Biochemist: The site mixes greasy helical side chains with many lysines and arginines, so a binder has to cover the former without stranding the charges of the latter. We have an 81-residue minibinder against a phage integrase N-terminal SAM-like domain-containing protein from Streptococcus.

The target sequence: MGSIKSIPSLLKRVGGSLTIICNYFRKECIMPRKRNSLKHDLFIAASKNITNNRTRTSYKRAITRFTKWAKEHNIKKKSDITEEVIQLYQLDLNDDPKQYSVATIHTYLAPICKAVDINMNID

The starting binder: SRRRRIAEIAIRLADFLMKNMKDKPVARNDALRILEAVDRGDEKAARREIDTAFFDFLDEDPSPEAVRRADRIIRELKRAL

Structure prediction before any mutation:
């Protein structure tokens, strides 16, 4: 079978069976490389029980900034993120040329702290 | 019919990802994982895979309009679950 171009059209042909559609995808052997897990792990952990997609979009931005910094500091896994790491990251936020407000710094730090379950006083 | 409605919305989301994500292999994998979770009735896995797909979509910096379209389908699917 060829590539799937339109999932709704395929669903009609197979009589509405989702199982058949799943088997179609599997038989095509579409196996991308695994995504880098740190950004995903933090996002999933921070977004648990969040129903507001505006909040999720804000979390994605905060986590993206952090993981760029984390890569430069050889922080590769969620378990590597300690209170000391977060304190070092806060210094990076404080030194940002955009001169973030305290509220903005909190916005960047809060999802990271939530993702790793660290209860910090964030200034 | 509840399962039929969930499957129909999940297919709309999968189709949206396949058409609107730039990284087609990632889109295909995300779509498959959502459809598999829905097919086996695993609500917790479905919610996890939907969130992962939305993150992958946001990572491509889509237009605000595209984000609103994705968000609308996702909210509808989560309400049906």
């Amino acid at each position: 079978m060829g590539s799937i171009k339109s999932i709704p059209s395929l669903l009609k042909r197979v009589g509405g069976s989702l199982t058949i559609i799943c088997n179609y995808f599997r038989k095509e052997c579409i196996m991308p490389r695994k995504r880098n897990s740190l950004k995903h792990d933090l996002f999933i952990a921070a977004s648990k029980n969040i129903t507001n997609n505006r909040t999720r979009t804000s979390y994605k931005r905060a986590i993206t900034r952090f993981t760029k910094w984390a890569k430069e500091h050889n922080i590769k896994k969620k378990s590597d993120i300690t209170e000391e790491v977060i304190q070092l990251y806060q210094l990076d936020l404080n030194d940002d040329p955009k001169q973030y407000s305290v509220a903005t710094i909190h916005t960047y730090l809060a999802p990271i702290c939530k993702a790793v379950d660290i209860n910090m006083n964030i200034d | 019919s509840r399962r039929r409605r969930i499957a129909e919305i999940a297919i709309r989301l999968a189709d949206f990802l396949m058409k609107n994500m730039k990284d087609k292999p990632v889109a295909r994998n995300d779509a498959l994982r959502i459809l598999e979770a829905v097919d086996r009735g695993d609500e917790k896995a479905a919610r996890r895979e939907i969130d992962t797909a939305f993150f992958d979509f946001l990572d491509e910096d889509p237009s605000p309009e595209a984000v609103r379209r994705a968000d609308r389908i996702i909210r509808e699917l989560k309400r049906a679950l």

Structural biologist: All structures and effects here are a prediction model's expectations, and real binding may differ.

Biochemist: What does L35R+D71F do to the binder?

Structural biologist: Predicted affinity decreases. L35 on helix 2 lies against target L18 and F25, and D71 on helix 4 hydrogen-bonds to target N53. The edited binder has no reliable placement, so I can only suspect the charge on a greasy patch or the bulky ring at a polar one.

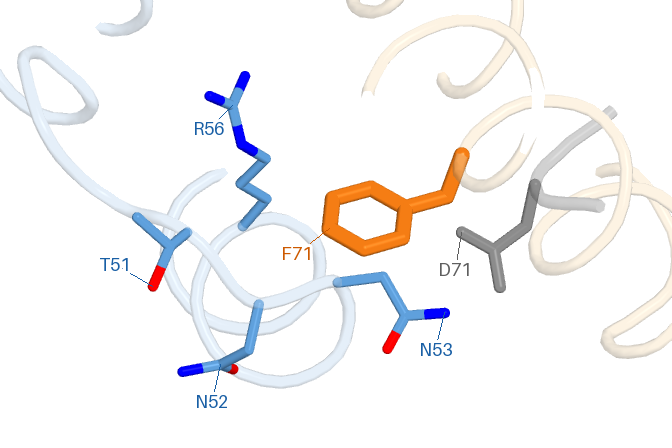
D71F near target N53 and R56, with the old side chain gray, the new one orange and target residues blue. Here and below, any dashes link polar atoms that lie close in one sampled model; the text goes by what most predictions agree on, which may be fewer bonds.

Biochemist: Back on the starting binder, what about V26I+R28L?

Structural biologist: The pair is predicted to be tolerated. Position 26 makes no consistent contact either way. L28 keeps the arginine's contact with target F25 and adds E28 and C29, while binder V38 leaves target L18. We keep the working design, as we do unless a design improves on it.

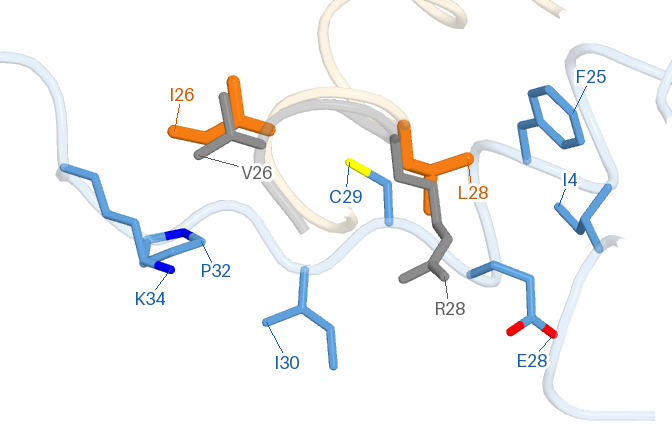
V26I+R28L with target F25, E28 and C29.

Biochemist: And D15Q+T52M?

Structural biologist: Predicted affinity holds steady. On helix 1, Q15 touches target I7 as well as P8. On helix 3, the longer methionine reaches target R35 besides H40. Extra contact brings no net gain.

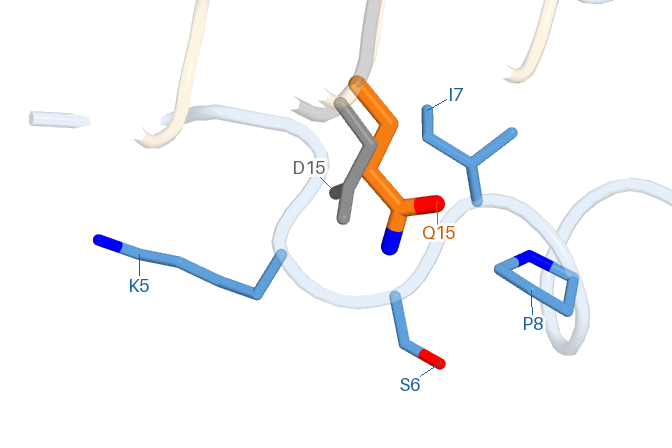
D15Q beside target S6, I7 and P8.

Biochemist: How does L32V fare?

Structural biologist: It is predicted to be tolerated. Leucine spans target C22, F25 and R26, whereas the shorter valine reaches only F25, so that full span seems dispensable.

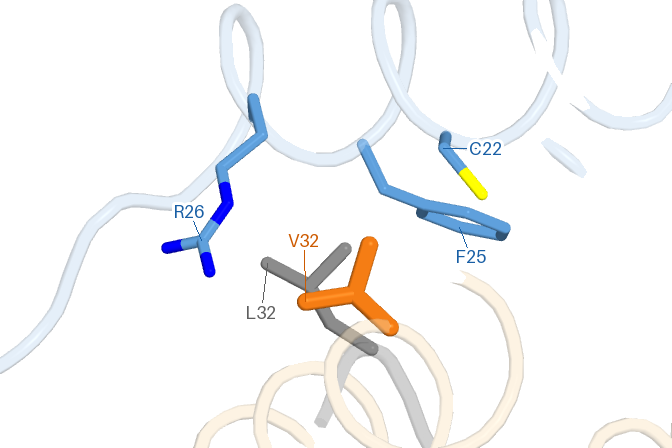
L32V with target C22, F25 and R26.

Biochemist: What about F55Y+K78Q?

Structural biologist: There is no real change in predicted affinity. Tyrosine keeps the ring on helix 3 against target K39, H40, F43 and K60. Q78 removes a positive charge near target R56, without evident reward.

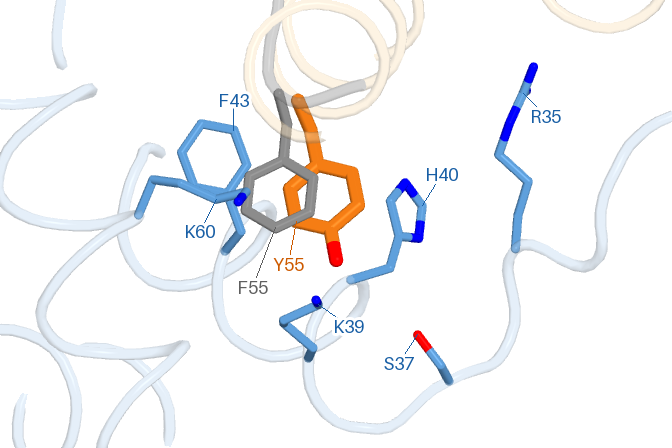
F55Y among target K39, H40, F43 and K60.

Biochemist: And L32M+L35Q?

Structural biologist: That is predicted to be damaging. Both leucines contact target F25, and the model cannot place the edited binder with confidence. Glutamine may be too polar for this patch, though methionine could share the blame.

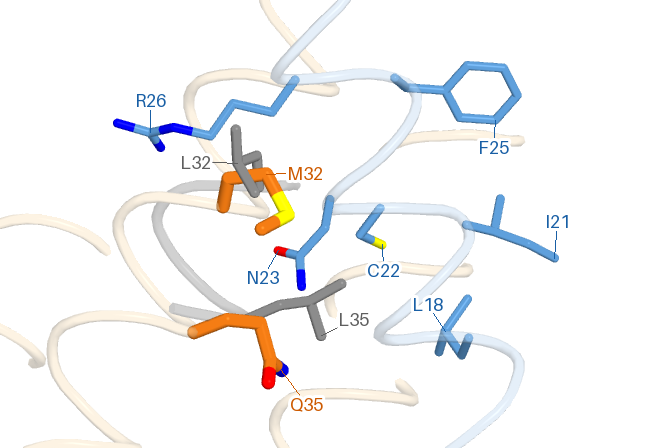
L32M+L35Q near target L18, C22, F25 and R26.

Biochemist: What happens with I11V+D71S?

Structural biologist: Predicted affinity stays about level. Valine retains target I7, P8 and L11 but loses L18. S71 still hydrogen-bonds to target N53, now through backbone, so the acid looks unnecessary.

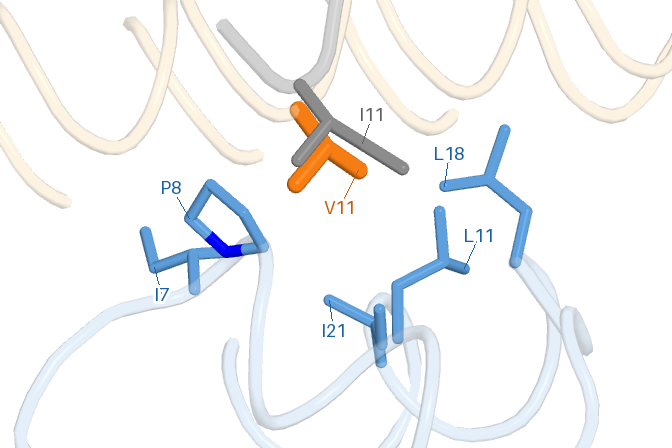
I11V with target I7, P8, L11 and L18.

Biochemist: And I11A+D71N?

Structural biologist: Predicted affinity increases, and this becomes the working design. Alanine touches only target I7 and P8, while N71 keeps the hydrogen bond to target N53. Binder A7 now meets target L18 as L35 leaves it, and binder D15 hydrogen-bonds to the backbone of target I7. A smaller residue may let helix 1 settle better, but neither edit is isolated.

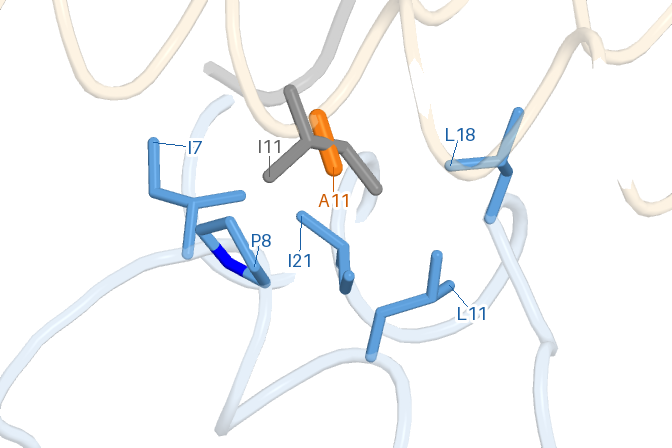
I11A with target I7, P8, L11 and L18.

Biochemist: On that background, what does P25R do?

Structural biologist: It leaves predicted affinity essentially unchanged. Proline on helix 2 has no persistent contact, and arginine reaches target M31. Meanwhile binder R33 and E49 lose touch with target R35.

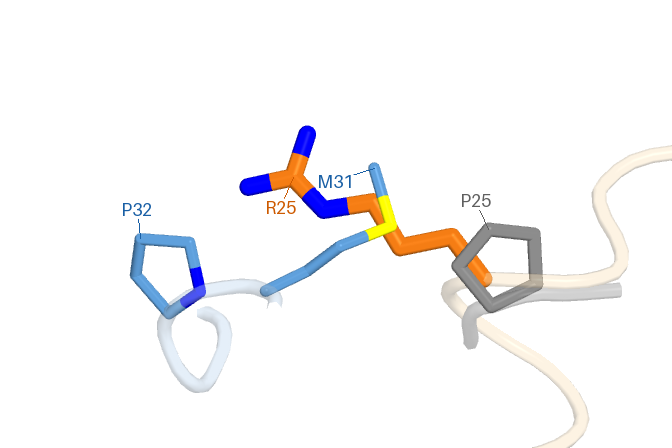
P25R near target M31 and P32.

Biochemist: What about A14E+F54L?

Structural biologist: The combination is predicted to be damaging. A14 grazes target I7 and F54 rests on target R56, but no dependable pose remains after the edits. A larger, charged residue beside isoleucine is a plausible cause, though I cannot separate it from the lost ring.

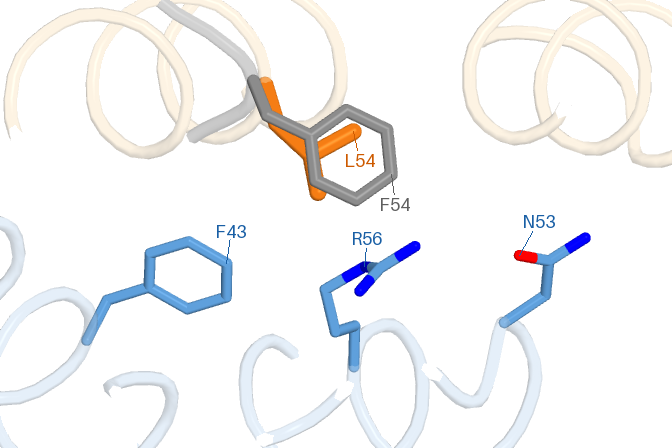
F54L near target F43, N53 and R56.

Biochemist: And D15S+N29F?

Structural biologist: Both together are predicted to be tolerated. Serine gives up target S6 and I7, including the backbone hydrogen bond, and keeps P8. F29 covers target C29, P32 and R35, where asparagine made only glancing contact. Loss and gain may cancel.

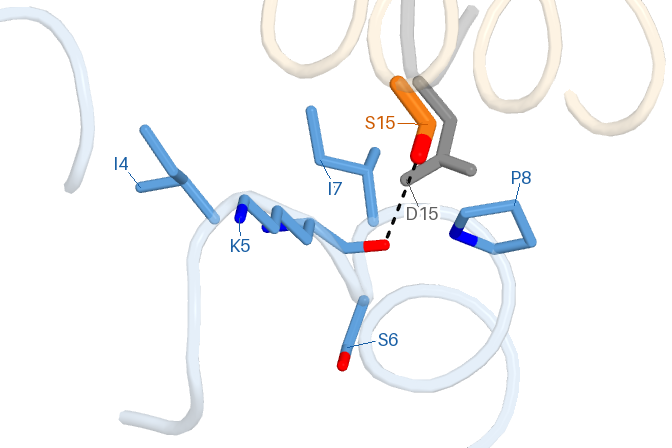
D15S beside target S6, I7 and P8.

Biochemist: How about L35Y+F55T?

Structural biologist: Predicted affinity decreases sharply, and the binding pose becomes uncertain. L35 sits on target F25, and F55 on target K39, H40 and F43. Tyrosine may crowd the first patch, while threonine is probably too small to cover the second.

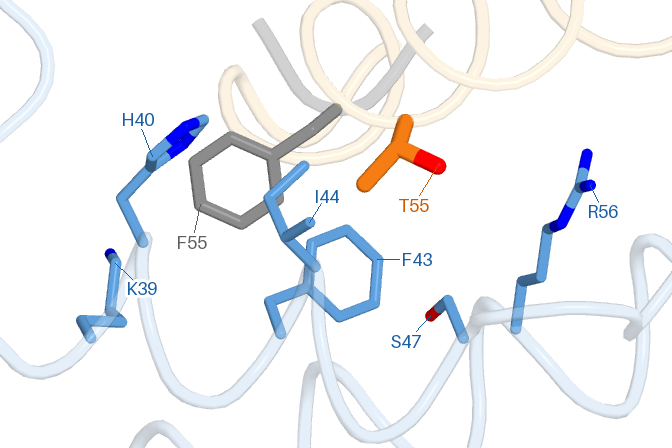
F55T among target K39, H40 and F43.

Biochemist: What does E8F+D59Q give?

Structural biologist: A decrease in predicted affinity. E8 only brushes target L11, while F8 lies against both L11 and K12. Q59 stays on target K60 but loses the aspartate's salt bridge to K39. Removing an acid beside these lysines may be the cost, although the new ring could contribute.

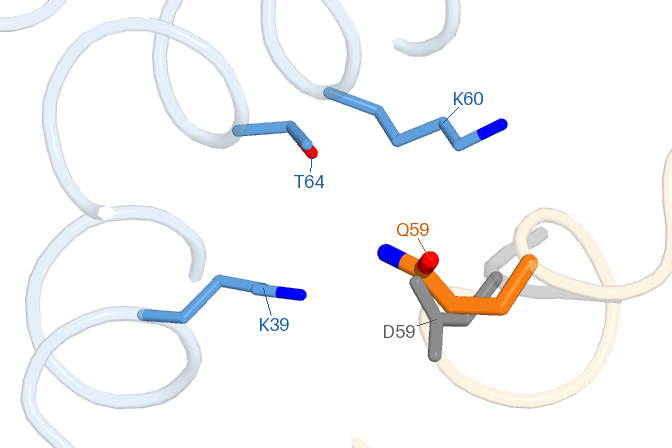
D59Q with target K39, K60 and T64.

Biochemist: And R12E?

Structural biologist: The charge reversal is predicted to be tolerated. Either side chain merely skims target P8, which probably explains the indifference.

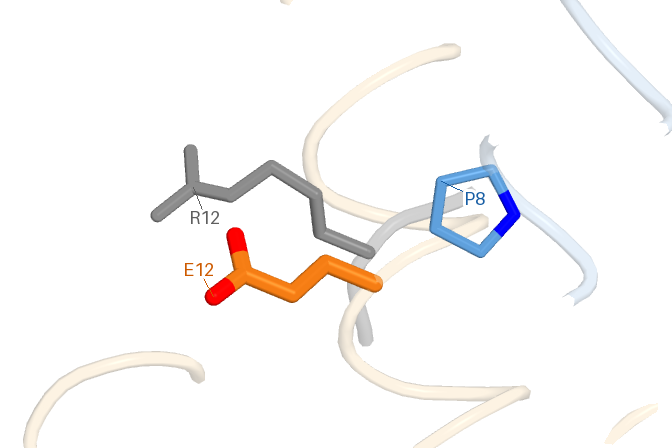
R12E near target P8.

Biochemist: What about D39S+F54V?

Structural biologist: Predicted affinity hardly moves. Serine on helix 2 preserves the hydrogen bond to target T19 and the contact with L18. Position 54 trades target R56 for F43. Its ring seems optional, which makes A14E the likelier culprit earlier.

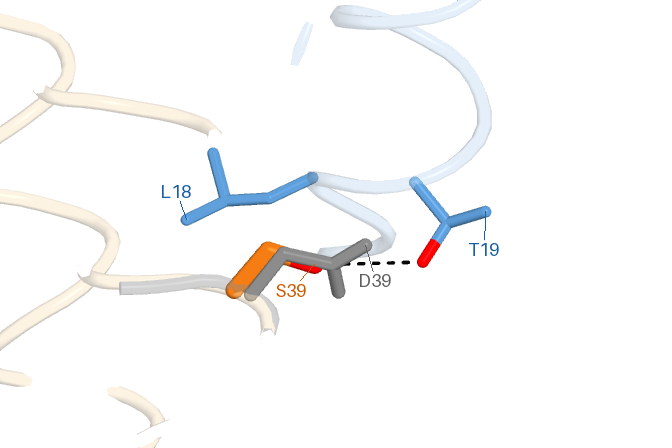
D39S with target L18 and T19.

Biochemist: What does T52V do?

Structural biologist: Predicted affinity increases greatly, and the edit joins the working design. Threonine touches and hydrogen-bonds to target H40. Valine, nearly the same shape, keeps the contact without the bond. Elsewhere, binder E36 gains contact with target R26, and binder D59 loses its bridge to target K39. I infer that a compact nonpolar group suits this spot, since the longer methionine showed no gain in its pair, but the contacts don't explain so large an effect.

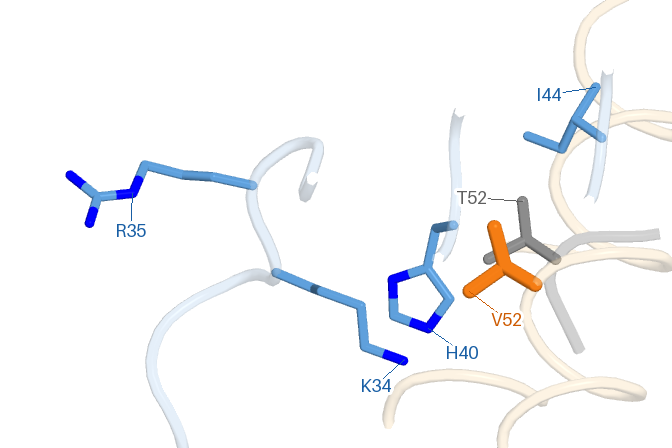
T52V near target R35, H40 and I44.

Biochemist: From there, R12S+D59E?

Structural biologist: They are predicted to be tolerated. Position 12 remains at the fringe of target P8. D59 now forms a salt bridge with target K60, and the longer glutamate bridges to K39 instead while still touching K60. Either lysine seems an adequate partner.

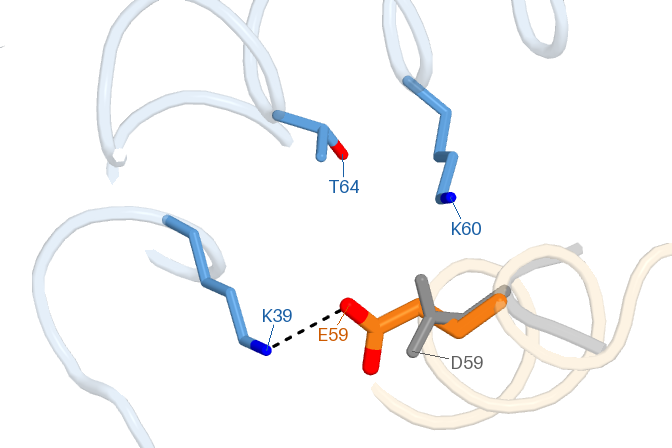
D59E with target K39, K60 and T64.

Biochemist: And P25R+N71A?

Structural biologist: This pair is predicted to be advantageous, so both edits are carried forward. R25 lies against target M31, which proline scarcely reaches. Alanine gives up the asparagine's current hydrogen bond to target R56 and only grazes N53. Binder R48 gains a salt bridge to target D41, and binder R33 a hydrogen bond to the backbone of target R33. P25R alone was neutral, which hints at N71A, but that was before T52V, so the credit is uncertain.

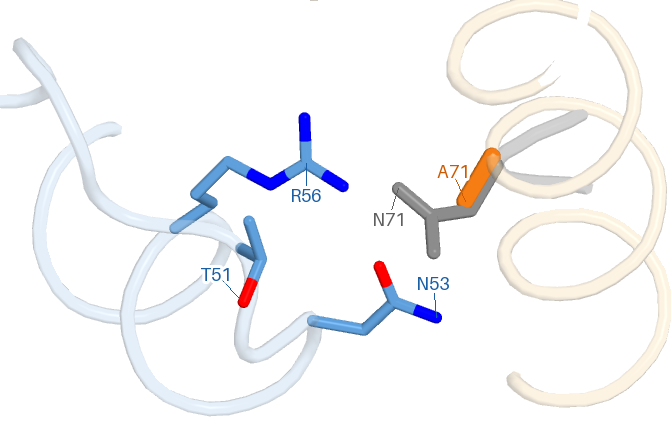
N71A near target T51, N53 and R56.

Biochemist: Where does that leave the binder?

Structural biologist: That design is the best overall, with a confidently modelled interface and far higher predicted affinity than the start. It carries I11A, P25R, T52V and D71A.

Its sequence: SRRRRIAEIAARLADFLMKNMKDKRVARNDALRILEAVDRGDEKAARREIDVAFFDFLDEDPSPEAVRRAARIIRELKRAL

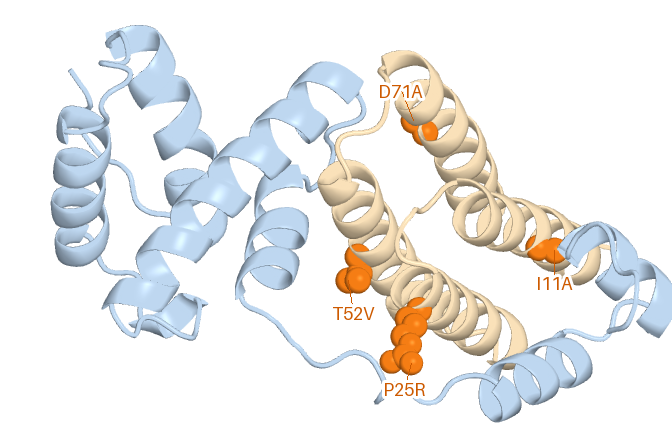
The final complex, with the target pale blue, the binder pale orange and side chains that differ from the start as orange spheres.

Biochemist: So what does this target want from a binder?

Structural biologist: The predictions favor nonpolar cover for two regions. Against target I7, P8, L18 and F25, that means small residues at binder positions 11 and probably 14, and an aliphatic one at 32. Leucine is the safest choice at 35: it has no steady contact in the final model, yet every design replacing it fares worse. Around target H40 and F43, they favor valine at 52, the clearest single gain, and an aromatic ring at 55.

Among polar contacts, they favor an acid at 59 for target K39 or K60, and accept aspartate or serine at 39 to bond with target T19. Position 71 does well with alanine, and 12 is permissive. Avoid polar or bulky residues at 35, a charge at 14, a small residue at 55 and a neutral one at 59, remembering that each warning rests on paired edits. Extra contacts alone do not reliably raise predicted affinity.